# Substitutions at the interface of a heme oxygenase minibinder

The target was the biliverdin-producing heme oxygenase from Fibrella.

Target sequence: MIATDIGIMPRLKQETASHHSYTEQLLYTDKLMAATLSLAEYTQLLQVQAVFHSSLEQAIEKQASFFTGFDWQTRQKTGWLLADLQQLNQPRSIPDSTLFANWTGYQLLGALYVAEGSMLGGRFIAKALARTPALLHAPTRFYTGYGDQTGPYWKAFGAYLTTRATNHEDAVVQGAVQAFNSFSKISEAYSA

Starting binder sequence: SKFKGVEFDLDPEFWQAVDDLFDALDDPEKAEEFIKKYPKYGVRKPEDIRAFLAYFKEEFGFQ

All structures, and every gain, loss or lack of change in stability, were computed rather than measured.

## The C-terminal loop and its neighbouring helices

Design 1, Asp19Tyr + Gly61Ser + Phe62Tyr, was predicted to destabilize the complex strongly. In the starting binder, Asp19 formed a salt bridge with target Lys127, and Phe62 lay against target Met33, Phe124 and Ile125. The variant could not be placed reliably, so its contacts offered no explanation. The starting sequence remained the working design.

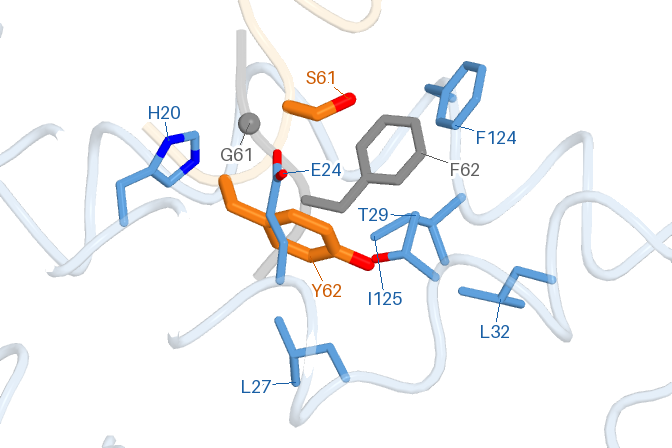
Phe62Tyr and Gly61Ser near target His20, Glu24 and Phe124, with old side chains in gray, new ones in orange and target residues in blue. These views use one predicted model apiece and draw its polar contacts as dashes; only those that persist from model to model count as bonds in the text.

Design 2 carried Phe62His alone and left predicted stability about the same. The binder's new imidazole gave up the nonpolar patch around target Met33 and Phe124, instead resting against target His20 and hydrogen bonding to it. This alternative contact may have offset the lost packing. Phe62 was retained.

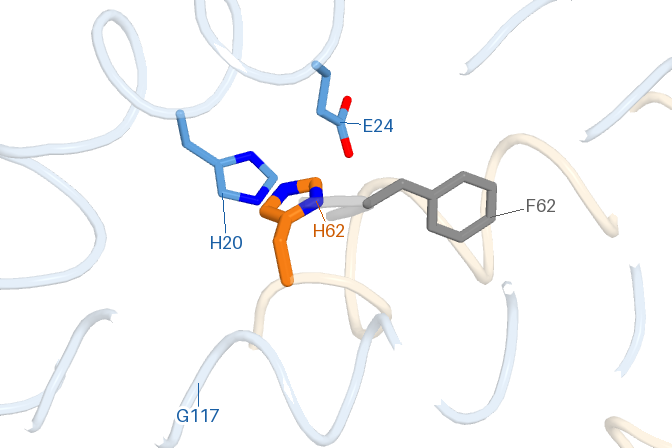
Phe62His beside target His20, Glu24 and Gly117, with the old binder overlaid on the new pose.

With Trp15Val + Phe22Arg + Phe56Ile, design 3 was predicted to be far less stable in complex and was discarded. Binder Trp15 had covered target Leu120, Arg123 and Thr150, while binder Phe22 and Phe56 both met target Phe124. No dependable binding mode emerged. The loss of so much aromatic surface was a plausible cause, although no single substitution could be blamed.

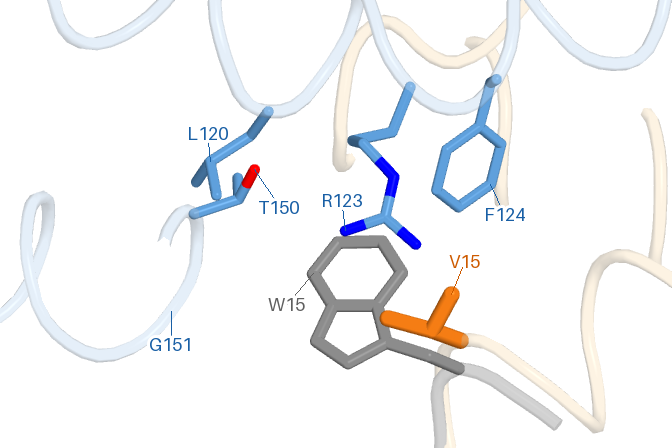
Trp15Val near target Leu120, Arg123 and Thr150, with the variant overlaid on the earlier pose.

Glu59Lys + Gly61Glu, in design 4, had no clear predicted effect and was not adopted. Binder position 59 lost its salt bridge to target Lys13. Binder Glu61 reached target His20 but also approached the like-charged target Glu24. Both changes looked electrostatically unfavorable, so either these charges mattered little or the added packing compensated.

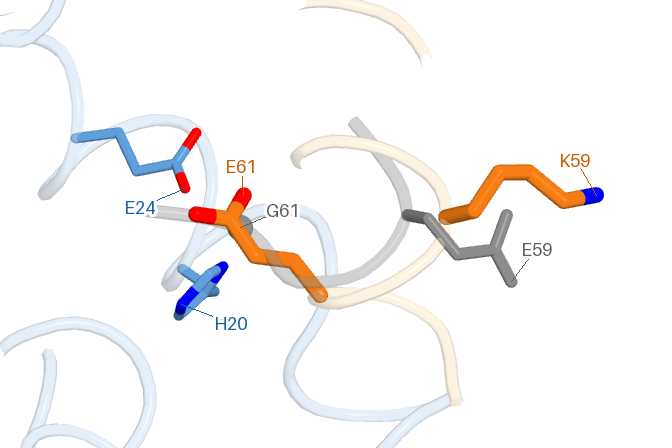
Gly61Glu and Glu59Lys with target His20 and Glu24, the old binder overlaid on the new pose.

Design 5, Gln63Leu, was predicted to stabilize the complex and became the working design. The binder's terminal glutamine had sat against target Leu27, Ser118 and Phe183. Leucine lost the serine contact but added target Thr23, Glu24 and Phe180, and its backbone hydrogen bonded to target Tyr143 as well as Gln49. A nonpolar side chain probably suited this pocket, lined with leucine and phenylalanines, better than an amide that must shed water to enter.

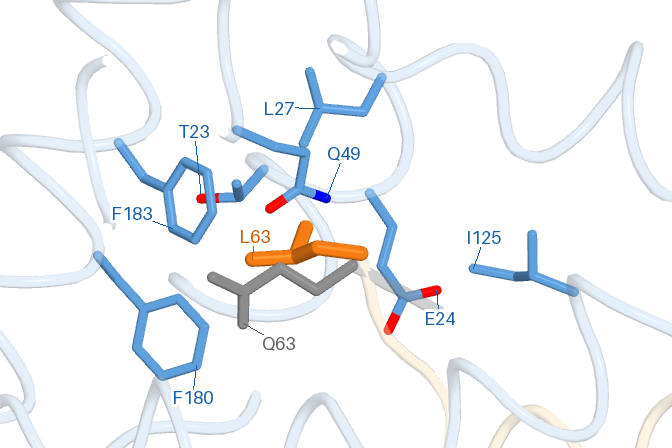
Gln63Leu among target Thr23, Leu27, Gln49, Phe180 and Phe183.

## The faces of helices 1 and 3

In design 6, Phe14Trp was predicted to destabilize the complex and was dropped. The larger ring on binder helix 1 contacted target Leu120 and Thr150 in place of Phe124, and binder Phe60 also lost touch with target Phe124. The new contacts apparently did not make up for the reduced cover of that ring.

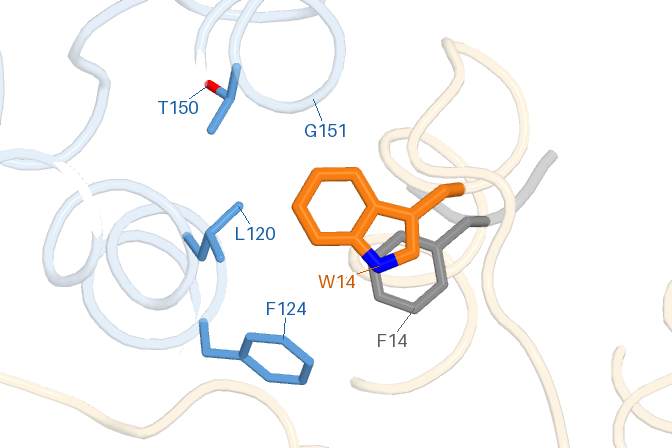
Phe14Trp with target Leu120, Phe124, Thr150 and Gly151.

Design 7 combined Phe22Val + Lys57Ala, with an essentially neutral predicted result. Binder Val22 still touched target Phe124 and Lys127 but no longer reached Ala128 or Arg131. Binder Ala57 could not make the lysine's salt bridge to target Glu24 or its hydrogen bond to target Thr29. New contacts, including a salt bridge from binder Asp23 to target Lys127, may have balanced these losses. The working design was unchanged.

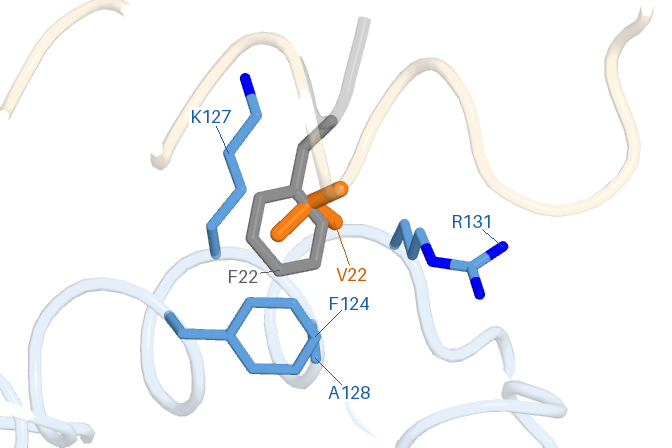
Phe22Val against target Phe124, Lys127, Ala128 and Arg131.

Pro12Lys + Lys57Arg, in design 8, was predicted to stabilize the complex, and both substitutions were carried forward. Binder Lys12 leaned on target Asp148, whereas the proline had made no lasting contact. On helix 3, binder Arg57 paired with target Asp30 instead of Glu24, and elsewhere binder Leu21 joined the group around target Phe124. Both new basic side chains lay beside acidic target residues, which may have helped, but their contributions were not separated.

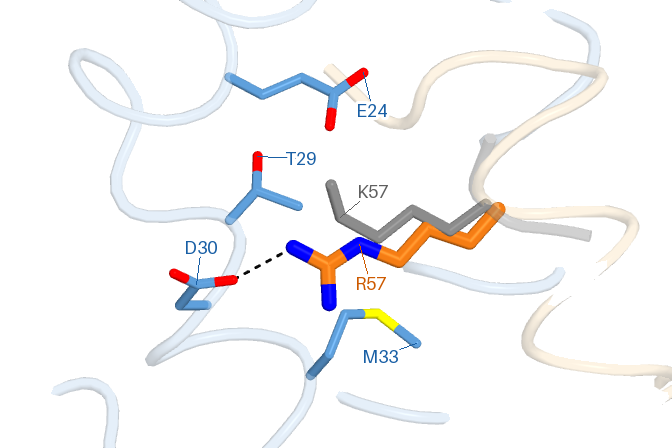
Lys57Arg near target Glu24, Thr29, Asp30 and Met33.

## The terminal pocket and the patch around target Phe124

For design 9, Leu53Trp + Glu59Leu + Leu63His, a large destabilization was predicted, and the working design stood. Binder positions 53 and 59 kept their partners. Binder His63 hydrogen bonded to target His20 and the backbone of target Val114 and Ser118, but lost target Leu27 and Phe183 and the backbone bonds to Gln49 and Tyr143. Among the substituted sites, the contacts thus pointed to the terminus without proving it responsible.

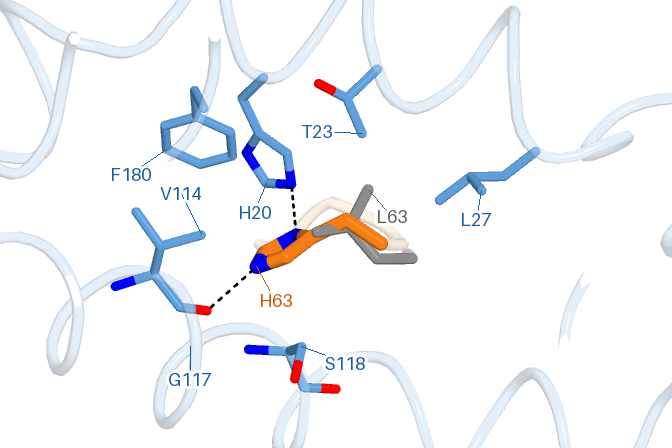
Leu63His among target His20, Leu27, Val114, Ser118 and Phe180.

Design 10, Phe56Val + Phe60Val + Leu63Ile, was also predicted to destabilize the complex strongly and was set aside. Both binder valines still touched target Phe124, though with less surface to offer. Binder Ile63 stayed in the pocket but lacked the backbone bonds to target Gln49 and Tyr143. Smaller side chains, valine's low helix propensity and a shifted terminus could each have contributed.

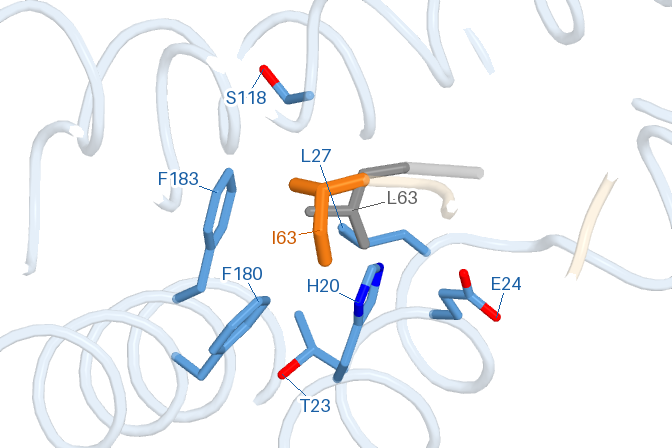
Leu63Ile with target Thr23, Leu27, Ser118, Phe180 and Phe183.

The single substitution Leu63Glu, in design 11, sharply lowered predicted stability and was rejected. Of leucine's target partners, glutamate kept only Leu27 and Ser118, and the backbone hydrogen bonds disappeared. The pocket seemed poorly suited to a charged side chain, which is costly to remove from water without a countercharge.

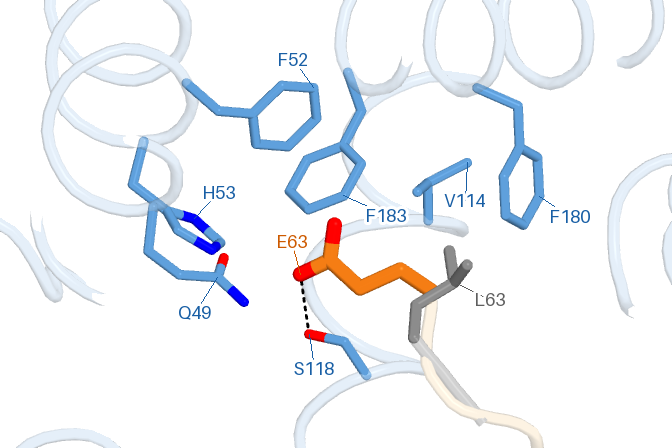
Leu63Glu near target Gln49, Ser118, Phe180 and Phe183, with the old binder overlaid on the new pose.

Design 12 introduced Trp15Glu + Leu21Met + Phe62Gln and was predicted to destabilize the complex severely. Binder Glu15 formed a salt bridge with target Arg123 but lost target Asp148 and Thr150. Binder Met21 and Gln62 both left target Phe124, the glutamine making only a backbone bond to target His20. The added ion pair appeared to be a poor exchange for broad nonpolar contact, and none of the substitutions was kept.

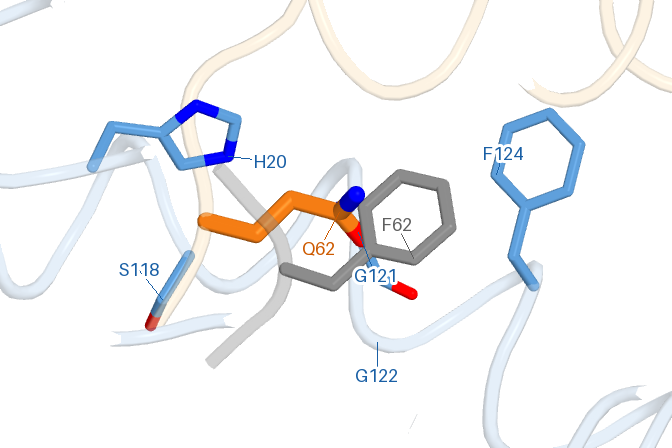
Phe62Gln near target His20, Gly121 and Phe124, with the old binder overlaid on the new pose.

Design 13, Lys45Thr + Tyr55His + Leu63Phe, was predicted to stabilize the complex and replaced the working design. Binder positions 45 and 55 had no persistent target contact before or after. Binder Phe63 preserved all of leucine's contacts, including the backbone bonds, and added target Phe180. Fuller occupation of the pocket was the likeliest explanation, though indirect effects of the other substitutions could not be excluded.

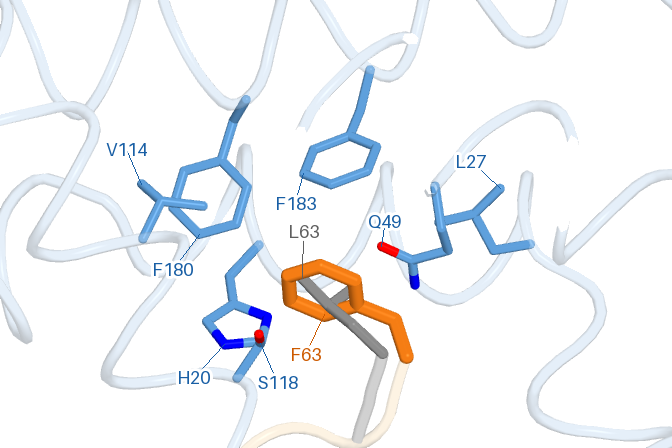
Leu63Phe among target His20, Leu27, Gln49, Phe180 and Phe183.

Phe22Tyr + Arg57Lys + Phe63Tyr, in design 14, was predicted to destabilize the complex and was not retained. Binder Tyr22 kept the earlier packing, while binder Lys57 paired with target Glu24 rather than Asp30. Binder Tyr63 bonded to the backbone of target Val114 and Ser118 but lost target Thr23, Glu24, Leu27 and Tyr143. Satisfying the hydroxyl may have drawn the ring away from one wall of the pocket.

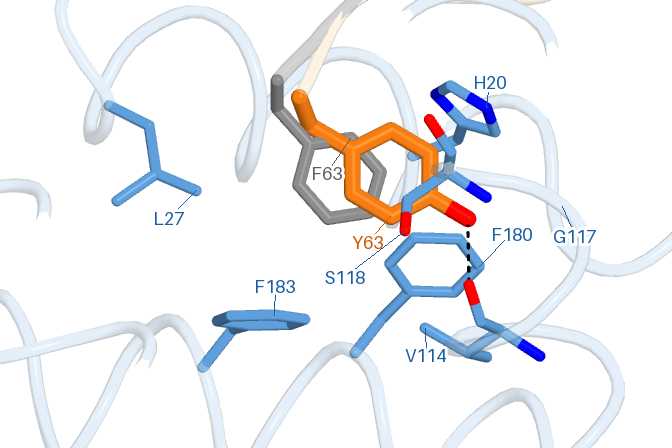
Phe63Tyr with target His20, Val114, Ser118, Phe180 and Phe183.

## The surface around target Met33 and the binder's tail

Design 15, Leu53Gly, lowered the predicted stability of the complex, so leucine stayed. Binder Leu53 had bridged target Met33 and Phe124, whereas glycine held neither, and binder Arg57 also lost target Met33. The cost probably reflected the missing nonpolar contact, perhaps together with a more flexible helix 3.

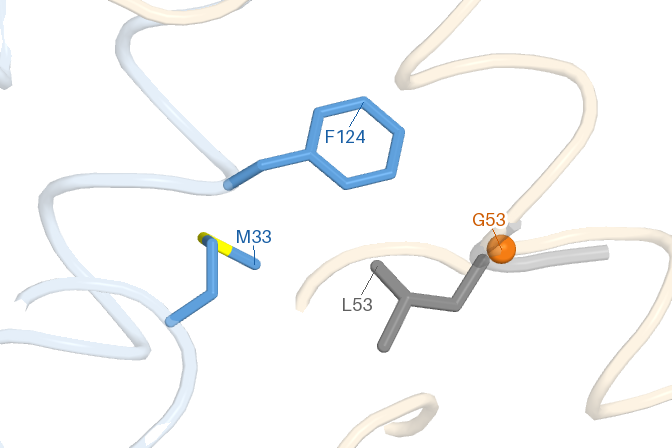
Leu53Gly beside target Met33 and Phe124.

In design 16, Arg57Gln + Phe62Gly was predicted to destabilize the complex greatly and was discarded. Binder Gln57 still touched target Met33 but lost the salt bridge to target Asp30. Binder Gly62 made backbone bonds, yet had no ring to cover target Met33, Gly121, Phe124 and Ile125. Because removing the side chain at binder position 57 had been tolerated in design 7, the missing ring was the more likely cause.

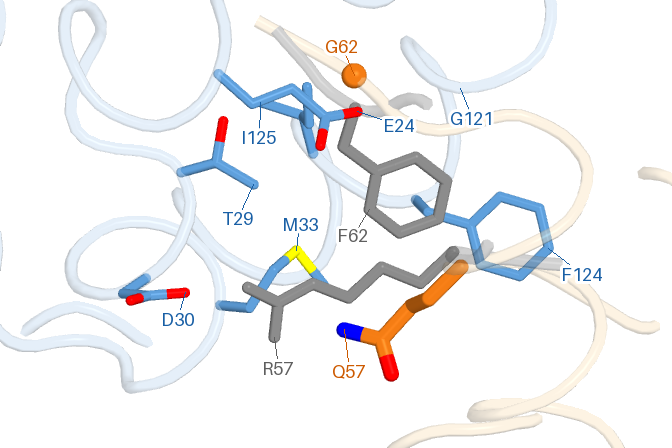
Phe62Gly and Arg57Gln near target Asp30, Met33, Phe124 and Ile125.

Design 17 carried Trp15His + Asp19Trp + Phe62Tyr and gave a large predicted destabilization, leaving the working design in place. The substitutions shrank the binder ring lying on target Arg123, removed the aspartate paired with that arginine, and added a hydroxyl at a largely nonpolar patch. As in design 1, which also altered binder positions 19 and 62, no reliable complex was obtained and the cause stayed unresolved.

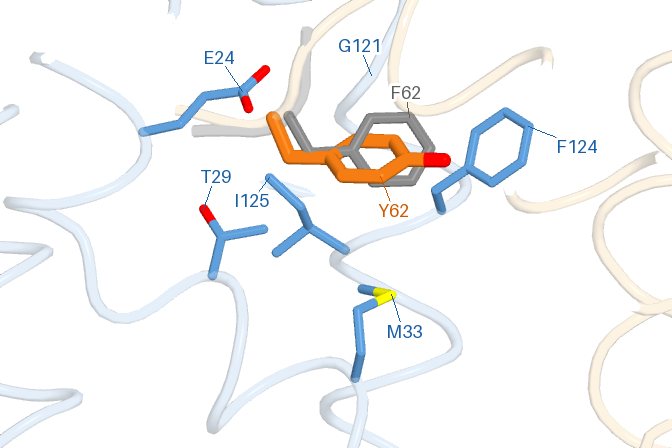
Phe62Tyr with target Thr29, Met33, Phe124 and Ile125.

Glu59Arg + Phe63Asn, in design 18, was predicted to destabilize the complex and was not adopted. Binder Arg59 kept the backbone bond to target Lys13. Binder Asn63 hydrogen bonded to target His20 and retained target Leu27 and Gln49, but lost the rest of the pocket, including Phe180 and Phe183. A small polar side chain presumably left the site underfilled.

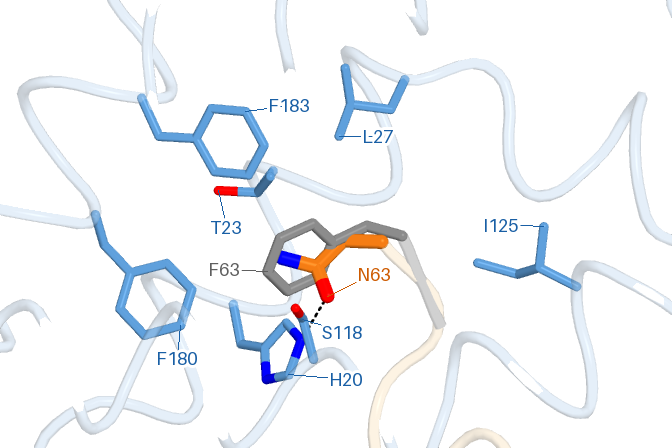
Phe63Asn among target His20, Leu27, Phe180 and Phe183.

## The interface as a whole

Design 13 was the best overall, and its complex was predicted to be far more stable than the starting one. It carried Pro12Lys + Lys45Thr + Tyr55His + Lys57Arg + Gln63Phe.

Final binder sequence: SKFKGVEFDLDKEFWQAVDDLFDALDDPEKAEEFIKKYPKYGVRTPEDIRAFLAHFREEFGFF

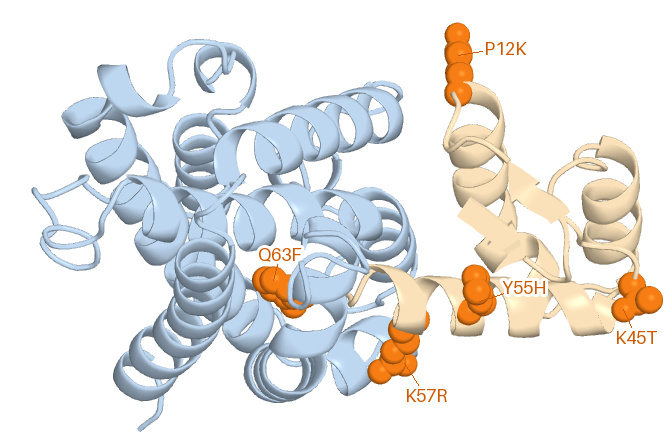
The final complex, with the target in pale blue, the binder in pale orange and side chains that differ from the start as orange spheres.

The predictions favored a large nonpolar residue at binder position 63, leucine or, in the best design, phenylalanine. It filled the pocket at target Leu27, Phe180 and Phe183 while its backbone bonded to target Gln49 and Tyr143. Glutamate there was disfavored on its own, and histidine, isoleucine, tyrosine and asparagine appeared only in destabilizing combinations.

They also favored enclosing target Phe124 and Met33 with the binder's nonpolar Phe14, Val18, Leu21, Phe22, Leu53, Phe56, Phe60 and Phe62, with binder Trp15 lying along target Arg123. Enlarging Phe14 or removing the Leu53 side chain each carried a cost. Histidine was tolerated at binder position 62, whereas every combination with tyrosine, glutamine or glycine there fared much worse.

At the edges, binder Lys12 and Arg57 were favored as a pair beside target Asp148 and Asp30, although some salt bridges could be lost with little effect. Overall, the predictions argued against shrinking several aromatic residues at once, and generally against trading nonpolar packing for new polar contacts.